Interviewer: The target is a peptidyl-prolyl cis-trans isomerase from Pseudomonadota: MRRRSLLLLLALLAPLAASAQDRVQQFTIIDDRVGDGFVALEGMHAAVTYTGWVYDADAPDHKGRQFDASMDPDNPFVFRIGTRRVIRGWNMGLPGMRIGGKRTLLLPPEDAYGAEGAPPMIPPYASLIFEIELHGLEQR

The starting design is a 68-residue minibinder: MDEEDKEFVEELKEKLEEFFPEEVAEELAKELAGAPGGNKMYIRIVIKASKELSEEEKERLLKVVSKV

Computed backbone of the complex, before any changes:
């Protein structure tokens, strides 16, 4: 009983606080490279390549499970900035990018897939990391 | 659903008709377009996670969706 009680006390004293920081706290833009080209504005069609990960505080660079990638610049992902084609964090993070630029976006759940997530790849309340490169813009 | 979402659903339906009968393509387009947050991004996650589609079918569908 004393060995079990001591182990239970050690388990209760385990640093749960060390694992409490398991989400992005606020929307964050990191300009990895500032491009030389035209600036992205709301309403434009943007052509991008990107990779997306579930945020994991314990993973290298906080990059957990990769849930998507579109990395062929000859077949880029195209979307109109400010529409429901992309998540809120992209509509907040793409304006101000320049063609040739690269950004890392850190997204809390409210700027991503929220309480529902996107099962099976994105769990409920998941924070996300994206690396996005802007290749083209069109005013349509 | 707003006008831009209606246009997206119609374009998606048209592209899906390459793989499915019109009625099935319409139902799939509405279901996928009505998804939570970022409906074009969400469709990619669904396609990639499918256990019913071959890797060749996934690649083809992802290219089709990217054109919408």
């Amino acid at each position: 009983m004393r060995r079990r009680s001591l182990l239970l006390l050690l388990a209760l004293l385990a640093p749960l606080a060390a694992s409490a920081q398991d989400r992005v706290q606020q929307f964050t833009i990191i300009d990895d490279r500032v491009g030389d080209g035209f600036v992205a504005l709301e309403g434009m069609h943007a052509a991008v390549t990107y990779t997306g990960w579930v945020y994991d505080a314990d993973a290298p660079d906080h990059k957990g499970r990769q849930f998507d990638a579109s990395m062929d610049p000859d077949n880029p992902f195209v979307f109109r900035i400010g529409t429901r084609r992309v998540i809120r964090g992209w509509n907040m993070g793409l304006p101000g990018m320049r063609i040739g630029g690269k950004r890392t976006l850190l997204l809390p759940p409210e700027d991503a897939y929220g309480a529902e997530g996107a099962p099976p790849m994105i769990p409920p309340y998941a924070s996300l990391i994206f690396e996005i490169e802007l290749h083209g813009l069109e005013q349509r | 659903m707003d006008e831009e979402d209606k246009e997206f659903v119609e374009e998606l339906k048209e592209k899906l008709e390459e793989f499915f009968p019109e009625e099935v393509a319409e139902e799939l387009a509405k279901e996928l377009a009505g998804a939570p947050g970022g409906n074009k991004m969400y469709i990619r996650i669904v396609i990639k996670a499918s256990k019913e589609l071959s890797e060749e079918e996934k690649e083809r569908l992802l290219k089709v969706v990217s054109k919408v």

How does it sit?

Designer: Every structure and outcome here is a computational prediction, with nothing measured in an assay. The binder's third helix lies across the target's aromatic side chains, with M41 reaching W90 and F130, while R44 and K48 pair with target D68. The binder's first helix and the loop around N39 meet a target loop carrying R84 and R85.

Interviewer: Binder R44 forms a salt bridge with target D68, hydrogen-bonds to Y50 and the A69 backbone, and rests against F77. Is R44V a neutral change for binding?

Designer: No, it's predicted to be highly detrimental. Valine only grazes Y50, D68 and F77, probably because it lacks arginine's reach, charge and hydrogen-bond donors.

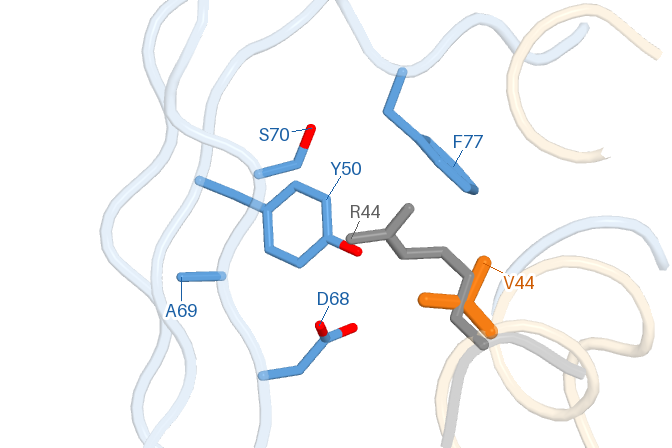
R44V near target Y50, D68 and F77, with the old side chain gray, the new one orange and target residues blue. Only one of the repeated predictions is pictured each time, with dashes for its possible hydrogen bonds; the text goes by what most predictions agree on, which may be fewer bonds.

Interviewer: Is R44P, replacing that same arginine, predicted to bind more strongly?

Designer: No, it appears to bind far more weakly, and no reliable pose emerges. Proline cannot supply arginine's polar contacts and may also distort the helix.

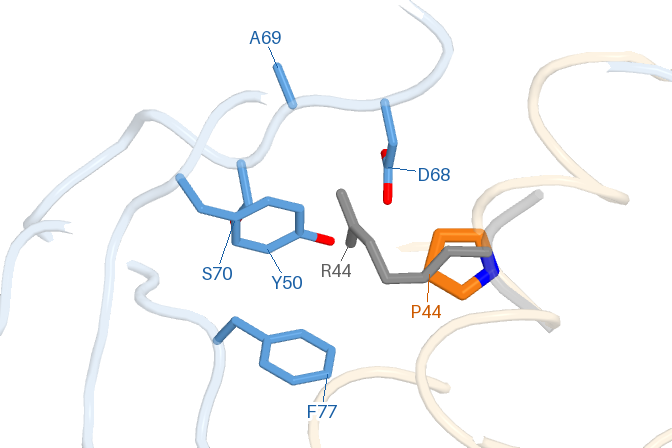
R44P with target Y50, D68, A69 and F77.

Interviewer: R44K+A49I also changes binder A49, which touches target P120. Is binding impaired?

Designer: Yes, it's predicted to be impaired. Lysine retains Y50, D68 and F77 but misses the A69 backbone, and I49 still meets P120. Binder I45 also loses target F67. Lysine may imitate arginine incompletely, though either substitution could be responsible.

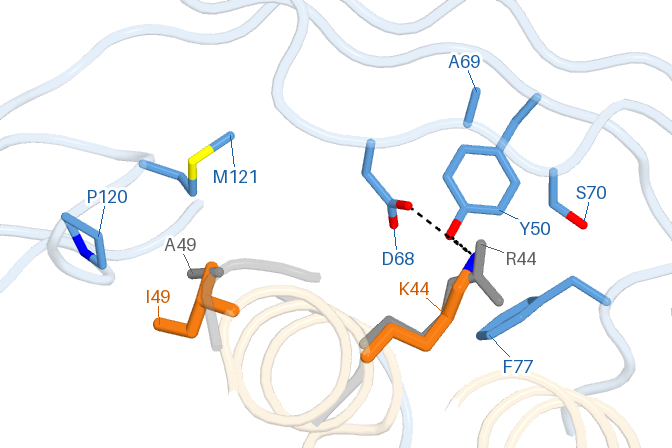
R44K+A49I with target Y50, D68, F77 and P120.

Interviewer: Binder N39 hydrogen-bonds to target R85 and, backbone to backbone, to R84. True or false: N39D strengthens binding.

Designer: True, predicted binding improves, and this mutant becomes the parent sequence. D39 only brushes those arginines, so direct contacts don't explain the gain. A negative charge may simply suit this positive neighborhood.

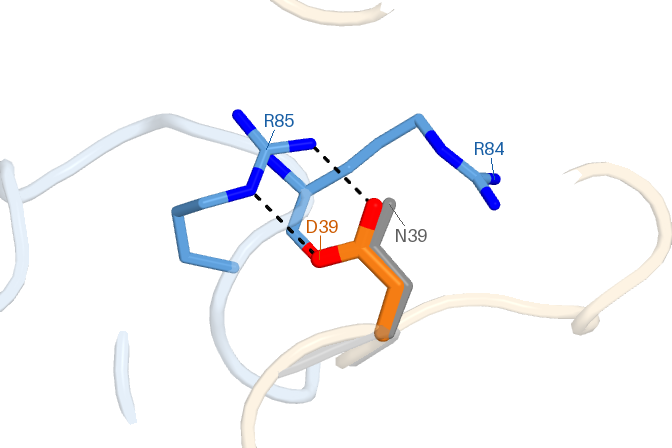
N39D beside target R84 and R85.

Interviewer: In this parent, E4 touches target T83 and D5 pairs with R85. Does E4R+D5Q sacrifice binding strength?

Designer: Yes, the model has it binding more weakly. R4 puts positive charge near target R84, and Q5 finds no lasting partner. Repulsion and the lost salt bridge could each contribute.

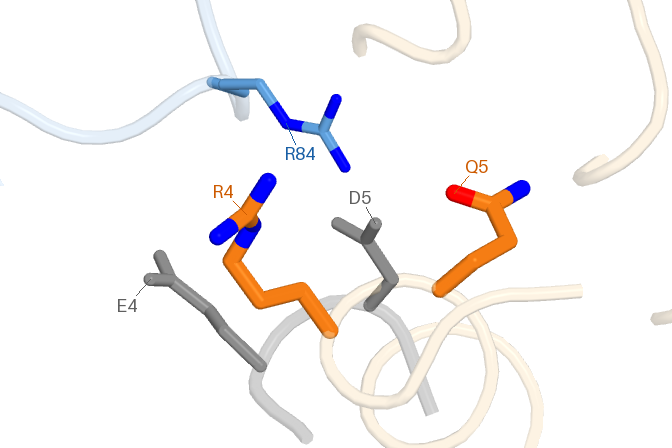
E4R+D5Q near target R84, with the old binder laid onto the new pose.

Interviewer: Binder Y42 lies against target Y113 and A118. Can you tell me whether Y42I damages the interface?

Designer: Yes, binding likely suffers. Isoleucine touches the same residues, but binder M41 loses target I87. Perhaps the flat ring supports the local packing better than a branched side chain.

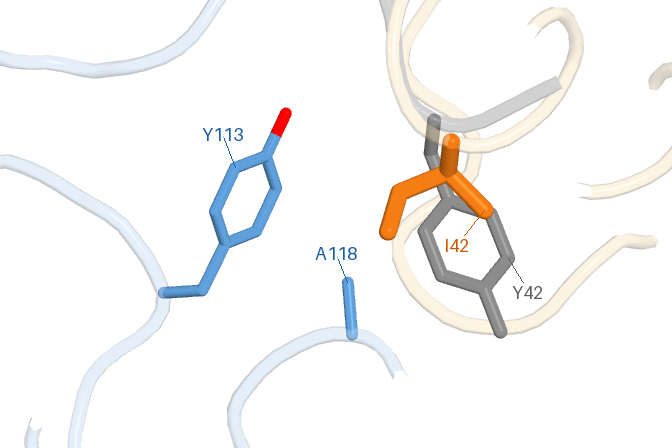
Y42I against target Y113 and A118.

Interviewer: S66, in the binder's fourth helix, makes only glancing contact with target P76 and V78. Is S66P neutral?

Designer: No, it's predicted to be very detrimental, and the model cannot place the mutant with confidence. Proline restricts the backbone and removes its amide hydrogen, which may disturb this end of the binder.

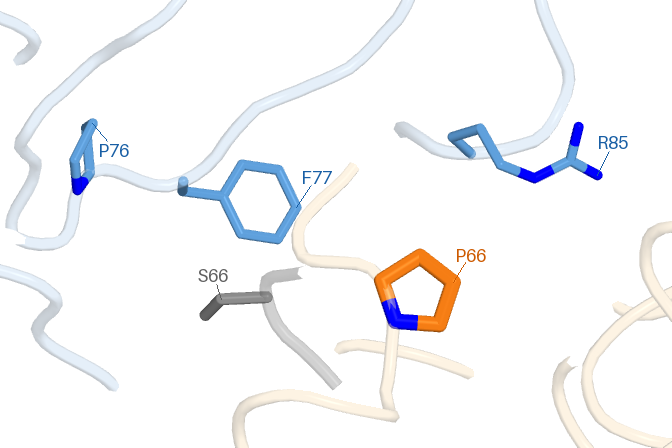
S66P laid onto the earlier design's pose, near target P76, F77 and R85.

Interviewer: Binder D39 sits loosely beside target R84 and R85. Is D39W predicted to bind more strongly?

Designer: No, it appears weaker. Tryptophan leans on R84 and makes a backbone hydrogen bond with it, but binder D5 loses its salt bridge to R85. The added bulk seems a poor trade for aspartate.

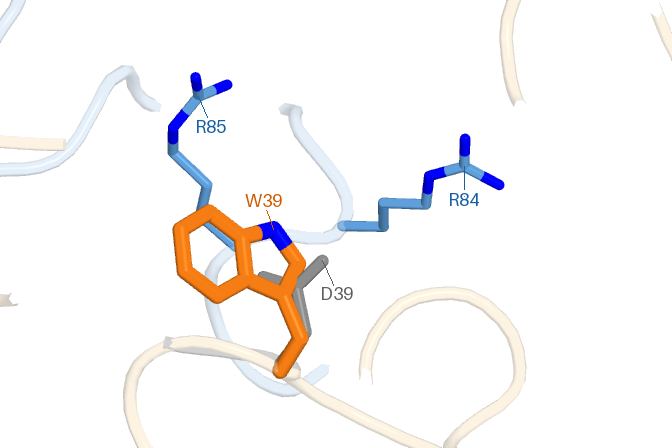
D39W beside target R84 and R85.

Interviewer: P36, in the same binder loop, has no consistent target contact. Is binding impaired by P36K?

Designer: Not at all; it's predicted to be greatly enhanced, and this becomes the parent sequence. K36 lies along target Y113 and A118, forms a salt bridge with E116 and hydrogen-bonds to the G117 backbone. Binder G37 gains a backbone hydrogen bond to R85, though Y42 leaves Y113. Lysine plausibly suits this spot because its hydrocarbon stem can pack while its charged tip reaches polar partners.

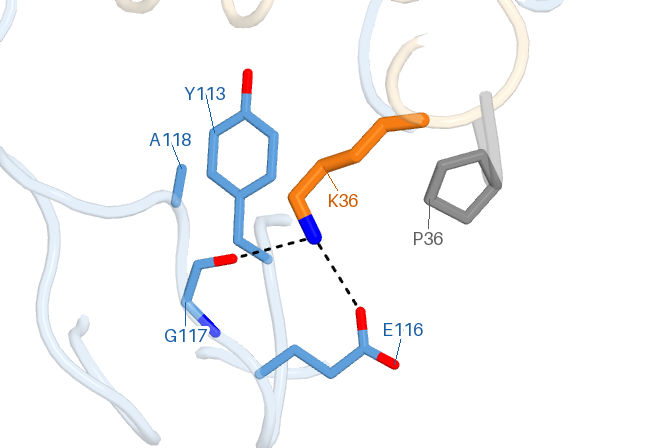
P36K with target Y113, E116, G117 and A118, the old binder laid onto the new pose.

Interviewer: Binder D39 now touches target Y113 and hydrogen-bonds to it. True or false: D39G strengthens binding.

Designer: False; predicted binding gets much weaker. Glycine only skims R84 and R85. Binder K36 loses Y113, and E4 and D5 lose their salt bridges to R85, despite new contacts elsewhere. Aspartate may hold the loop in a shape that serves the wider interface.

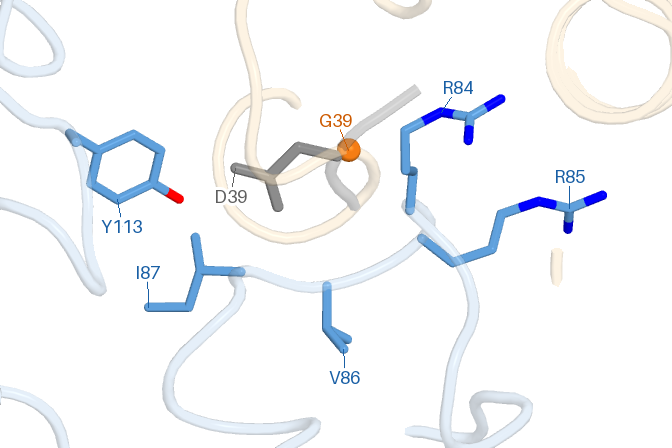
D39G with target R84, R85 and Y113.

Interviewer: Binder E4 currently touches target T83, hydrogen-bonds to the R84 backbone and pairs with R84 and R85. Does E4D sacrifice strength?

Designer: No, predicted strength is preserved, and the parent keeps E4. The shorter acid holds T83 and R85, although both it and binder D2 lose R84. Negative charge may matter more here than exact reach.

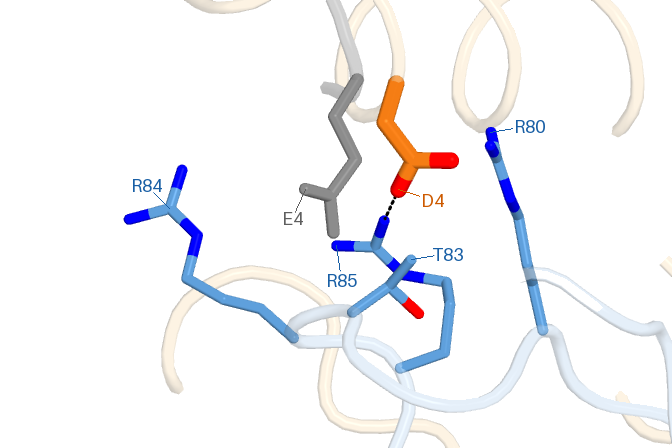
E4D near target T83, R84 and R85.

Interviewer: Binder M41 nestles against target W90 and F130. Does M41N damage the interface?

Designer: No, binding likely holds, and the parent keeps M41. Asparagine gives up those rings but touches V86 and hydrogen-bonds to the I87 backbone, while binder Y42 and I45 regain Y113 and F67. These gains may offset the lost hydrophobic contact.

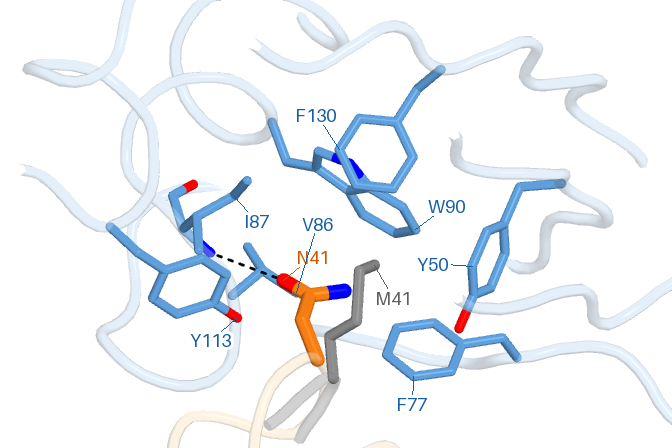
M41N among target V86, I87, W90 and F130.

Interviewer: A35L+M41Q changes that methionine along with binder A35, which now has no stable target partner. Is it neutral?

Designer: No, it's predicted to be beneficial, and both substitutions enter the parent sequence. Q41 touches V86 and hydrogen-bonds to the I87 backbone while still reaching W90, and binder I45 regains F67. L35 makes no lasting contact. Glutamine may combine methionine's reach with asparagine's polarity, but its effect can't be separated from leucine's.

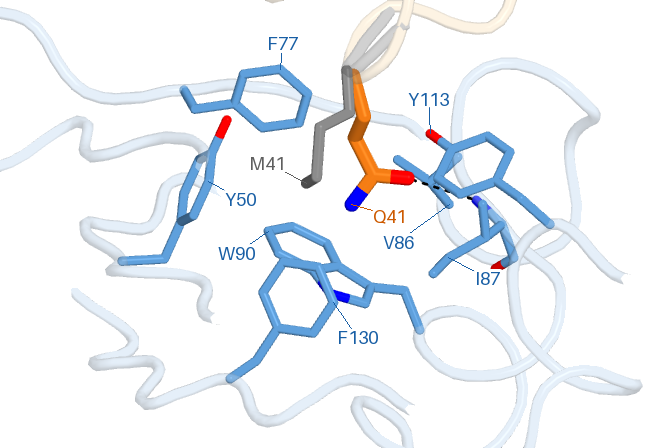
M41Q among target V86, I87, W90 and F130.

Interviewer: Binder D39 still hydrogen-bonds to target Y113. Is D39A predicted to bind more strongly?

Designer: No, it appears far weaker. Alanine leaves Y113 and makes a backbone hydrogen bond with R85. Binder G38 gains backbone bonds too, while D2 and E4 lose contacts around T83 and R84. As with glycine, removing the carboxylate seems to rearrange the interface unfavorably.

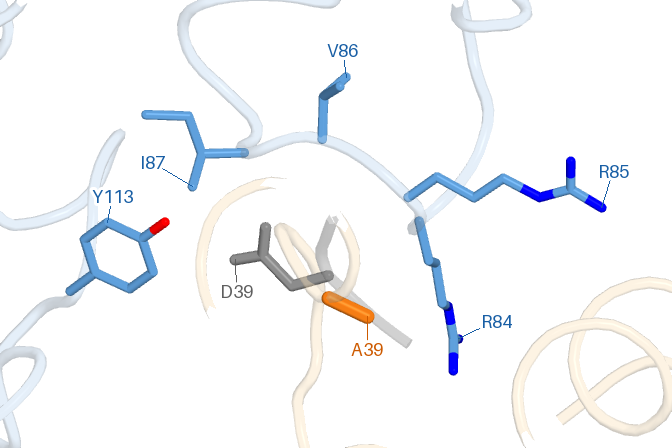
D39A with target R84, R85 and Y113.

Interviewer: Binder S66 now rests against target F77, its backbone hydrogen-bonded to that of V78. Is binding impaired by S66W?

Designer: Yes, severely, according to the prediction. Tryptophan keeps those contacts and adds hydrogen bonds to the N75 and P76 backbones, but binder I45 loses F67 and I122. The bulky ring may shift the third helix out of its seat.

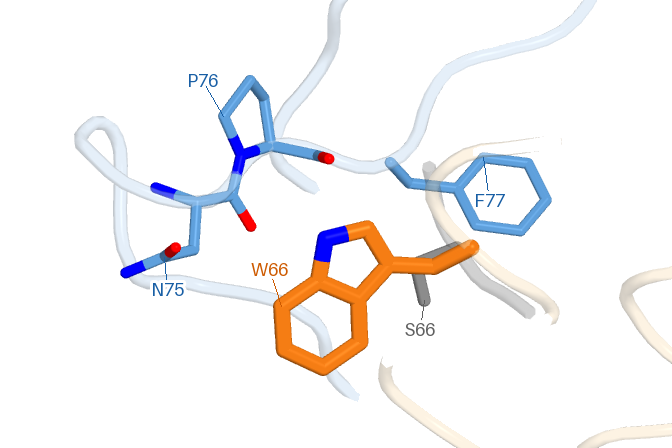
S66W beside target N75, P76 and F77.

Interviewer: True or false: S66Y, replacing that same serine, strengthens binding.

Designer: False; predicted binding gets weaker. Tyrosine keeps the V78 backbone bond but loses F77, and binder I45 again loses I122. Both aromatic mutants suggest that bulk here costs packing elsewhere.

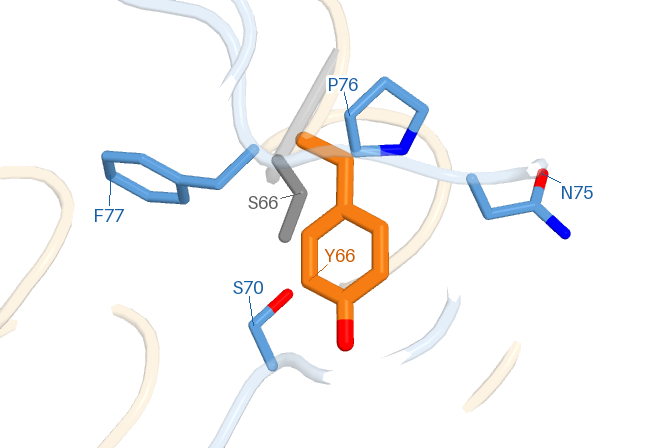
S66Y beside target N75, P76 and F77.

Interviewer: Binder K48 pairs with target D68 and hydrogen-bonds to the A69 backbone. Does K48R sacrifice strength?

Designer: No, strength is expected to be preserved, and the parent keeps lysine. Arginine makes the same contacts, so either long, positive side chain seems to serve.

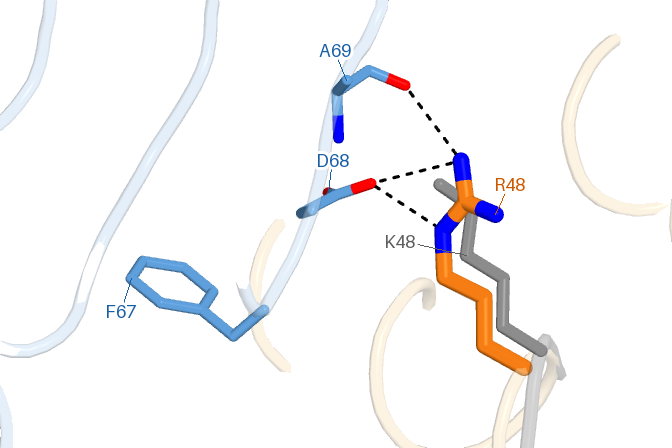
K48R with target F67, D68 and A69.

Interviewer: D39E+L62K alters the binder aspartate that holds target Y113, plus L62, which has no regular target contact. Can you tell me whether it damages the interface?

Designer: Yes, binding likely suffers badly. E39 abandons Y113 for salt bridges and backbone bonds with R84 and R85, while binder D2 and E4 lose contacts, as with D39A. K62 stays unengaged. The longer acid may draw the loop toward the arginines, though L62K could share the blame.

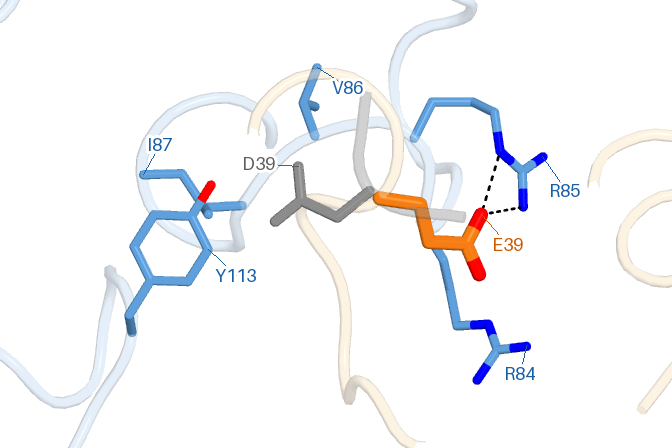
D39E with target R84, R85 and Y113.

Interviewer: The backbone of binder G38 hydrogen-bonds to target R85. Is G38E neutral?

Designer: No, it's predicted to be strongly detrimental. Glutamate keeps that bond and adds salt bridges to R84 and R85, but binder K36 loses Y113, G117 and A118. Glycine probably permits a loop shape that positions the lysine.

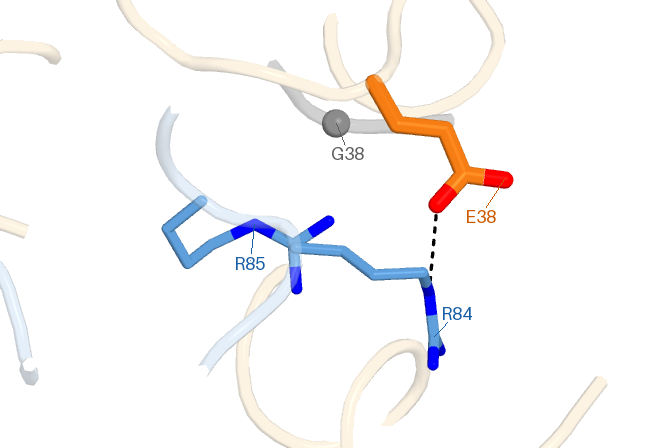
G38E beside target R84 and R85.

Interviewer: Which design comes out best overall?

Designer: The one carrying A35L+P36K+N39D+M41Q: MDEEDKEFVEELKEKLEEFFPEEVAEELAKELAGLKGGDKQYIRIVIKASKELSEEEKERLLKVVSKV

It is predicted to bind far better than the starting design, with a confidently modelled interface.

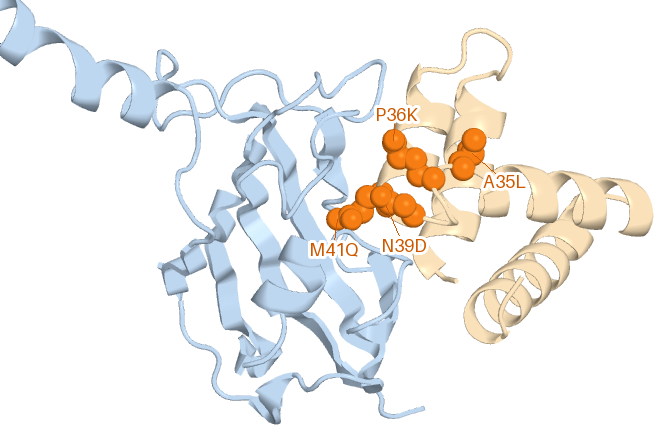
The final complex, with the target pale blue, the binder pale orange and side chains that differ from the start as orange spheres.

Interviewer: What does this target want from a binder?

Designer: The predictions favor arginine at binder position 44, engaging target Y50, D68, A69 and F77, with lysine or arginine at 48 also meeting D68. Between them, I45 supplies hydrophobic contact with F67, M121 and I122. Tyrosine is preferred to isoleucine at 42. Position 41 accepts methionine or an amide that bonds to the I87 backbone, with glutamine in the best design, alongside L35.

In the binder loop, they favor lysine at 36 reaching target E116, glycine at 38, and aspartate at 39 bonded to Y113. Acids at binder positions 4 and 5 complement target R84 and R85, and a small serine suits position 66.

They disfavor proline at 44 or 66, aromatic bulk at 66, and swapping the first helix's acids for positive and neutral residues. Extra salt bridges to the target's arginines are no guarantee either: the mutants with glutamate at 38 or 39 gain them, lose established contacts, and are predicted to bind far more weakly.